Student: The site on bacterial shikimate kinase sets a glycine-rich loop and several positive side chains beside a patch of aliphatic ones. How can one binder suit both kinds of chemistry?

The target is: MVKSLILVGYMGCGKSTLGSLISEVNSLPYIDLDKYIELKENTSIVKMFDDNGELFFRKKERFYLEQIFMKPHPLIISLGGGTPCYFDNIDFLNLNDQVLTIFLKTSPKELAKRLYKKKDNRPMISHLKSEQELHDYIAKHLYERLPYYLKAKKTIITDKKTIKSLVDEINLLLT

The starting 68-residue minibinder is: QSARELYKEAKEVMGKEDIKKYFKKRLGDDDFDFDDDDDDDDDELLFFLIDVFKKKFQAYLEYVKENQ

Computed backbone of the complex, before any changes:
């Protein structure tokens, strides 16, 4: 019996790409939680933070996370980078035996490389002026989040692996 | 029709860069990037992506042909 898949990890680790591919390979529905929230609220997450603050967003995030879990399973869901770090969200997900949580672990060096190319599109990091400055920011921020990510039922290291190899690894865990 | 044959046909009809654009839209813009430094790696990745999305990509290719 195929379990629902939940992808956990820092921004830039490959959650959306791998989630979409696993969805297509297995003919299962895919939901990006951040995009789902933006669709349902008819606004961007950035604007929600600006207008109402982070706690308002995190309460909405938990509400929609619970709503998605009422949908027919199995599902493939990618979380926002912060989602597992708030409330008891990761514990809530892990209590369900029909759910496989996977932390996609990407090194700060590789994350900095990927994200520096696109930093202007991400408000959290757009002010950083060098790849080294971005690396240092990521290393600190990831260190703070790592205890939550490591609560995922499985960890997959993404560094130096092809997309095909990662899809194959994830599919083996789902069967 | 095999994914490799479909890839060859798609390159003739729409070109490699438009194939990359198609998959970039489908896979999300945050995590997906083609390596500009190594064309051979791009070919193998695009073959894999076409294989995964075979029916959808084939339908899109037929749409492109009809609108040329």

Tutor: We can compare each candidate with the parent sequence, the best design so far. Replacements are always in the binder. All structures and binding outcomes here are computer predictions, not measurements.

Student: Does R26Q+V52A bind more tightly or more loosely than the parent sequence?

Tutor: More loosely, in the prediction. Position 26, in binder helix 2, only grazes target S20 with either side chain. V52, in binder helix 3, rests against target E24 and V25, which alanine hardly reaches. Lost packing is the likely cost, despite a new salt bridge from binder D31 to target R122, but neither replacement is tested alone.

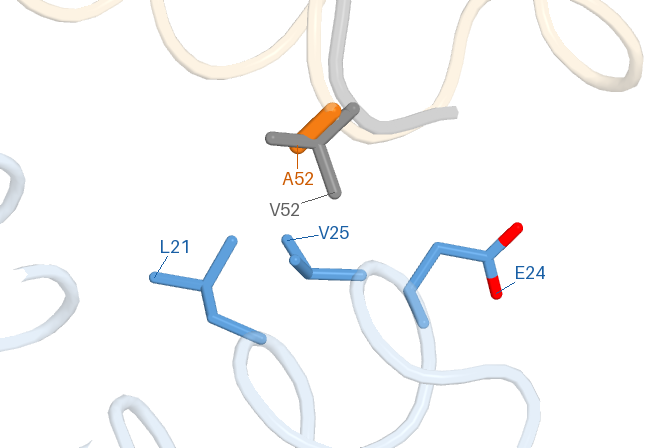
V52A beside target L21, E24 and V25, with the old side chain gray, the new one orange and target residues blue. In every panel, a dashed line is a polar contact in that particular model; the description keeps to bonds found in a majority of the models.

Student: What does R26P+L45Y do to affinity?

Tutor: Predicted affinity falls sharply. In the parent sequence, R26 brushes target S20 and L45 lies against target I163. The candidate has no reliable placement, so its contacts are unknown. Proline may disrupt helix 2, or tyrosine may be too bulky at 45.

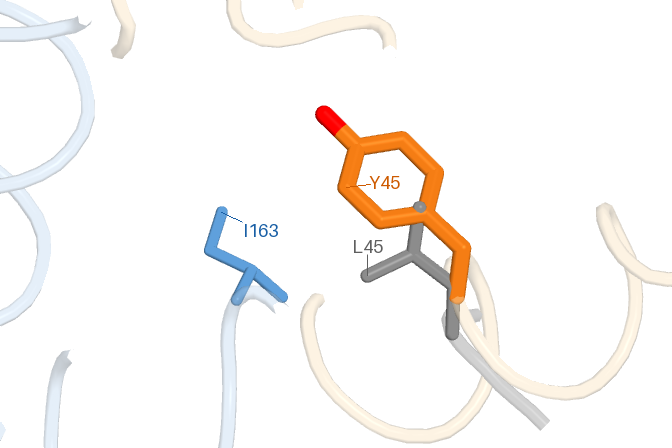
L45Y beside target I163.

Student: Is D29E+F53H a better binder, a worse one, or equivalent?

Tutor: A far worse binder, as modelled. Binder D29 originally hydrogen-bonds through its backbone to target K118, while binder F53 covers target L21 and E24. No trustworthy complex emerges afterward. The more polar histidine may cover leucine poorly, though the longer acid at 29 could also matter.

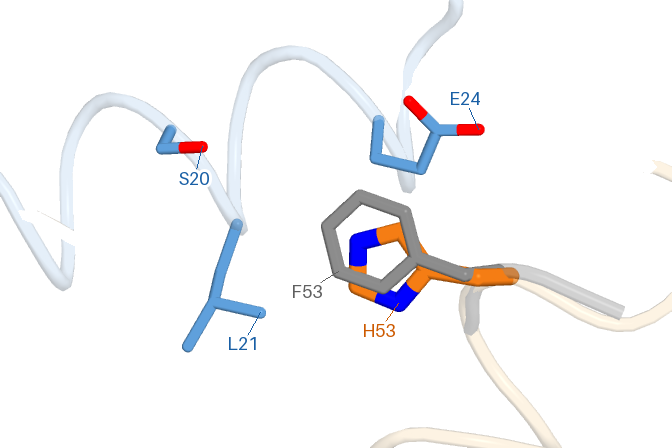
F53H near target S20, L21 and E24.

Student: Does R26H+F53E tighten or loosen binding?

Tutor: It is predicted to loosen it greatly, leaving the binder's position uncertain. Binder R26 has little contact to lose, but F53E puts a negative charge where a ring meets target L21 and the acidic E24. Both candidates altering 53 suggest a need for nonpolar surface, although neither isolates it.

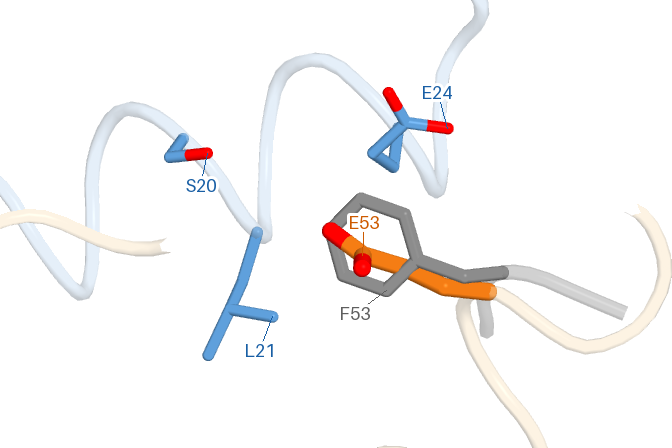
F53E near target S20, L21 and E24.

Student: How does D31Q+F48I affect affinity?

Tutor: Computed affinity drops steeply, with no dependable pose. In the parent sequence, D31 nestles against target G12 and G14 and hydrogen-bonds to the backbone of target K15 and S16. Such loops typically hold phosphate, so neutral glutamine probably suits this one less than a carboxylate does. The binder also loses the F48 ring lying against target K164 and V167.

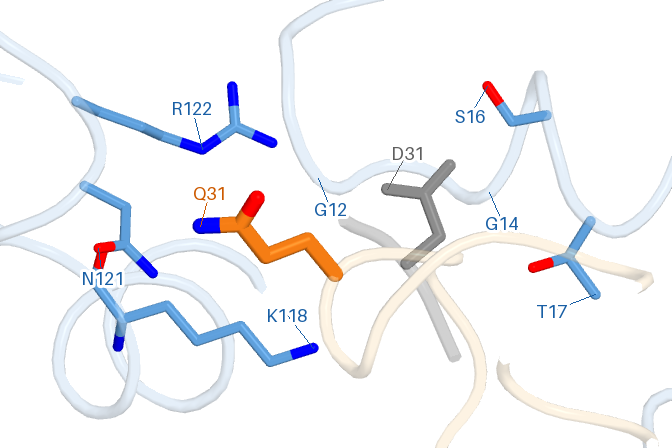
D31Q, overlaid on the parent sequence's pose, near target G12, G14, S16 and R122.

Student: Is F32L+L49R better, worse or equivalent?

Tutor: Worse, by prediction. Binder F32 contacts target I163 and makes a backbone hydrogen bond to target K118, while binder L49 leans on target L21. The new contacts are unresolved, but burying arginine's charge against leucine is plausibly costly, as is removing the ring at 32.

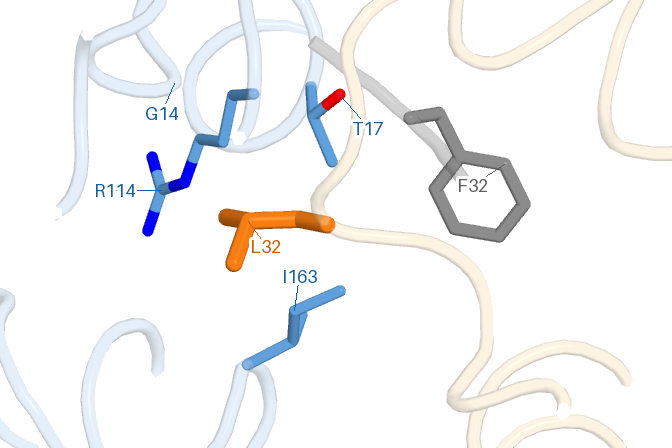
F32L, overlaid on the parent sequence's pose, near target G14, T17, R114 and I163.

Student: Does Q1M+F48Y hold the target more tightly or more loosely?

Tutor: More tightly, as computed, so it becomes the parent sequence. Binder position 1 has no lasting contact either way. Tyrosine at 48 keeps phenylalanine's contact with target K164 but not V167, and the binder's D30 backbone gains a hydrogen bond to target K118. A ring with a polar tip may suit lysine's long stem and charged end, though methionine's share is unknown.

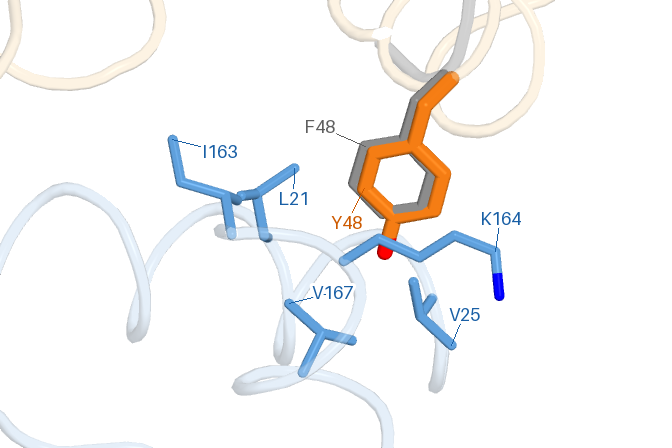
F48Y among target L21, V25, I163, K164 and V167.

Student: What is the effect of L27Y+L45W on affinity?

Tutor: A large predicted decrease. Binder L27 fits against target T17 and L21, whereas tyrosine offers only a backbone hydrogen bond to T17. Tryptophan at 45 still meets target I163. Binder F32 gains contact with target G14, but binder D30 loses its backbone bond. The larger rings may fit poorly where leucines sit.

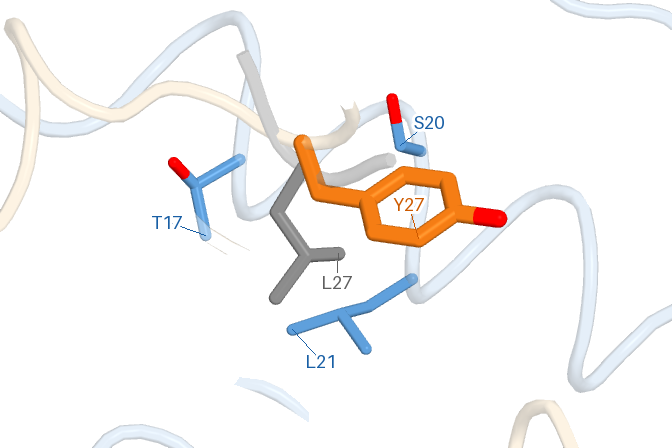
L27Y beside target T17, S20 and L21.

Student: How does D30P+D33V rate: better, worse or equivalent?

Tutor: A better binder in the prediction, and both replacements carry forward. Proline gives up the backbone bond from 30 to target K118 and only skims K118 and R122. Valine settles against target K117 and K118, where aspartate merely grazes K117. The binder's L27 and G28 backbones gain hydrogen bonds to target S20 and K35 respectively, while binder D29 and D31 lose theirs to target K118 and S16. Binder K24 also nears the like-charged target K118. Perhaps proline stiffens the loop while valine exploits the lysines' hydrocarbon stems.

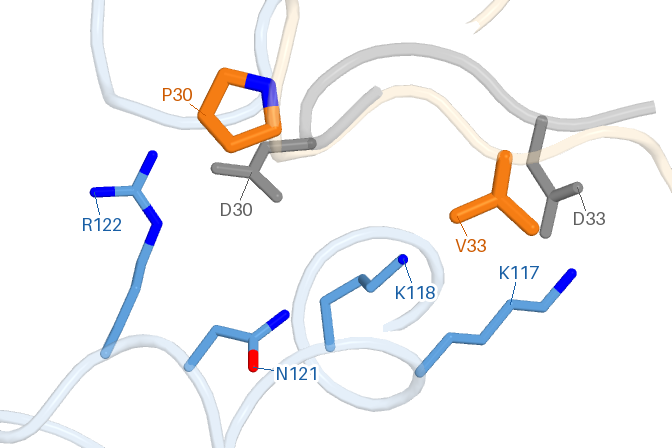
D30P+D33V near target K117, K118, N121 and R122.

Student: Is binding tighter or looser with G28K+Y48R?

Tutor: Much looser, as modelled, with no credible placement. The parent sequence has G28 bonded through its backbone to target K35, and Y48 against target L21 and K164. Both replacements bring positive charge toward lysines, so repulsion is plausible. Losing glycine's flexibility could hurt too.

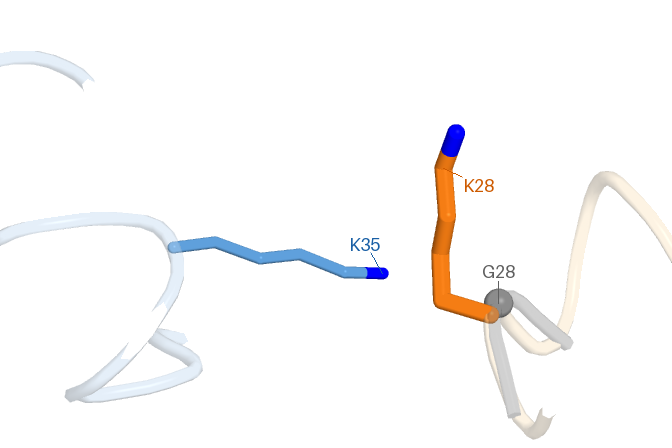
G28K, overlaid on the parent sequence's pose, beside target K35.

Student: How does affinity respond to L27F+K56Q?

Tutor: It is expected to fall greatly. Phenylalanine at 27 still touches target T17, S20 and L21, but without the backbone bond to S20. At binder 56, a salt bridge to target E24 becomes a hydrogen bond. The binder shifts, losing its G28 bond to target K35 and its D29 contact with target S16. Extra bulk, lost charge pairing or both could be responsible.

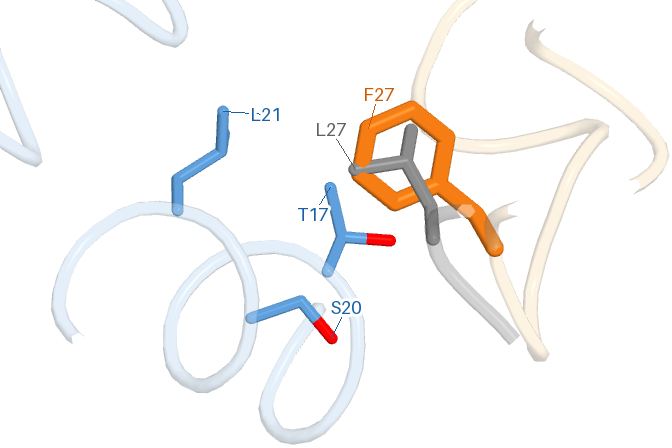
L27F beside target T17, S20 and L21.

Student: Does F47T+L49F make a better, worse or equivalent binder?

Tutor: A better one, by computation, and it is the new parent sequence. Binder position 47 makes no persistent contact before or after. At 49, leucine reaches only target L21, while phenylalanine spans L21 and I163. Bridging these nonpolar residues may outweigh binder F32 leaving target T17, though F47T could contribute.

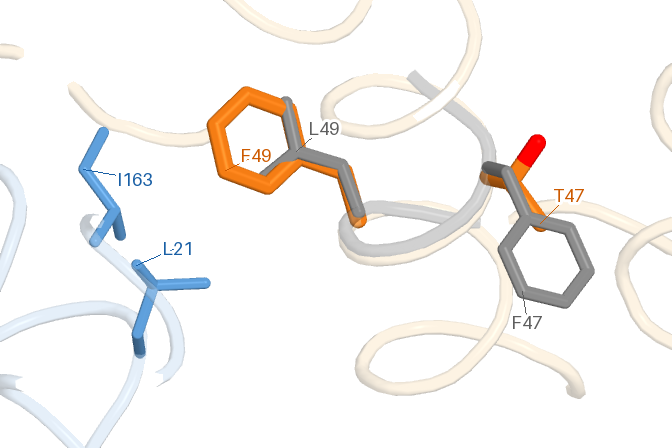
F47T+L49F with target L21 and I163.

Student: Does L27E+V33E bind more tightly or more loosely?

Tutor: Far more loosely, according to the prediction. Glutamate at 27 loses leucine's packing against target T17 and L21 and its backbone bond to target S20. Binder D29 also loses its hydrogen bonds and packing with target T17. Glutamate at 33 trades valine's packing for a salt bridge to target K118. Apparently that charge pair cannot repay the losses.

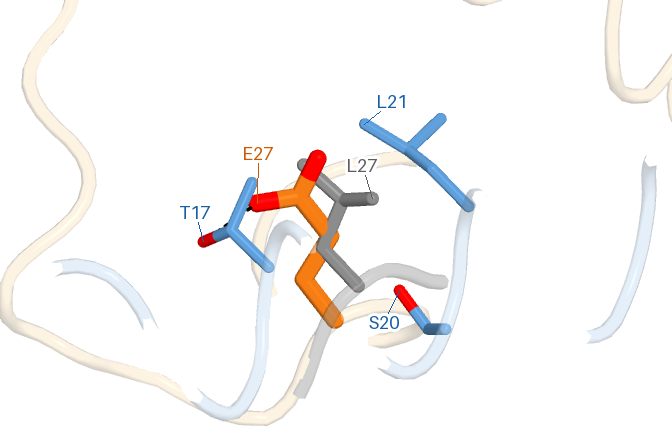
L27E beside target T17, S20 and L21.

Student: What happens to affinity with K24R+F49Y?

Tutor: Modelled affinity decreases. Arginine at 24 no longer sits near the like-charged target K118, and tyrosine at 49 still spans target L21 and I163. Binder D31 loses contact with target L115, while binder L27 and F32 gain contacts. These changes do not clearly explain the result, though burying a hydroxyl between aliphatic side chains might.

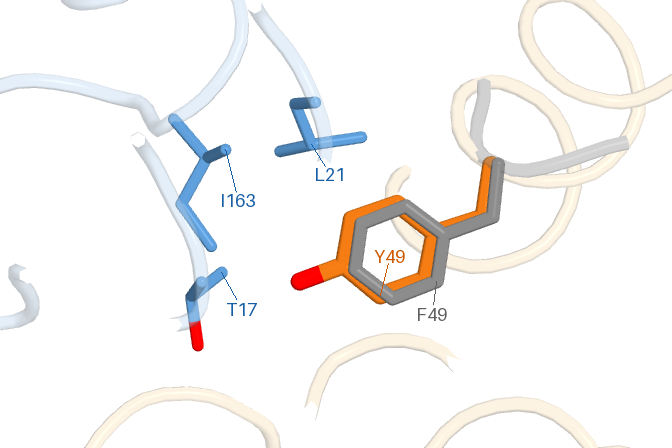
F49Y near target T17, L21 and I163.

Student: And D51Q+Y60F: better, worse or equivalent?

Tutor: About equivalent in predicted binding, so the parent sequence stays. Both positions lie in binder helix 3, and neither engages the target consistently before or after, which probably explains the indifference.

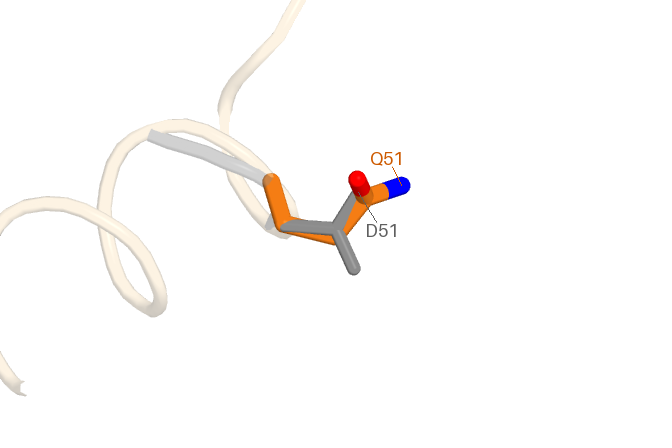
D51Q, with no target residue close enough to draw.

Student: Which design is best overall?

Tutor: The one carrying Q1M+D30P+D33V+F47T+F48Y+L49F. It is predicted to bind far better than the start, with a confidently modelled interface.

Its sequence is: MSARELYKEAKEVMGKEDIKKYFKKRLGDPDFVFDDDDDDDDDELLTYFIDVFKKKFQAYLEYVKENQ

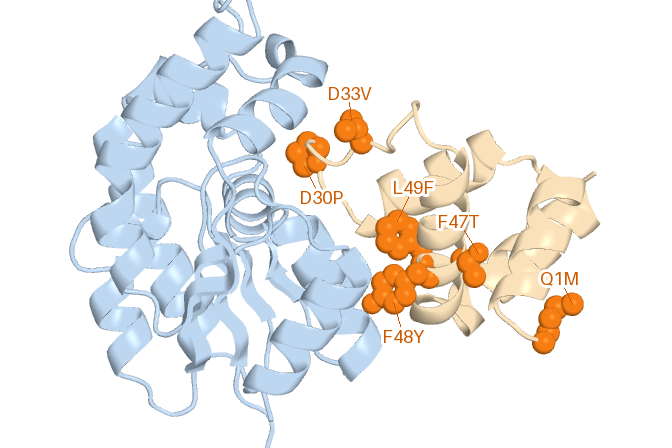
The final complex, with the target pale blue, the binder pale orange and side chains that differ from the start as orange spheres.

Student: What does this target want from a binder?

Tutor: Since replacements come in pairs, single-position preferences are inferences. The predictions favor a largely nonpolar helical face: binder L45 and F49 on target I163, and binder L27, F49, V52 and F53 around target L21. At its edges, they favor binder Y48 against target K164 and a positive K56 paired with target E24.

In the binder's loop, they favor glycine at 28, proline at 30 together with valine at 33 against the target's lysines, and well-placed acids: D29 bonding to target T17, and D31 engaging target G12 and R122.

They disfavor candidates with rings or an acid at 27, large rings at 45, a smaller side chain at 52, more polar ones at 49 or 53, neutralized charges at 31 or 56, or positive charges at 28 and 48.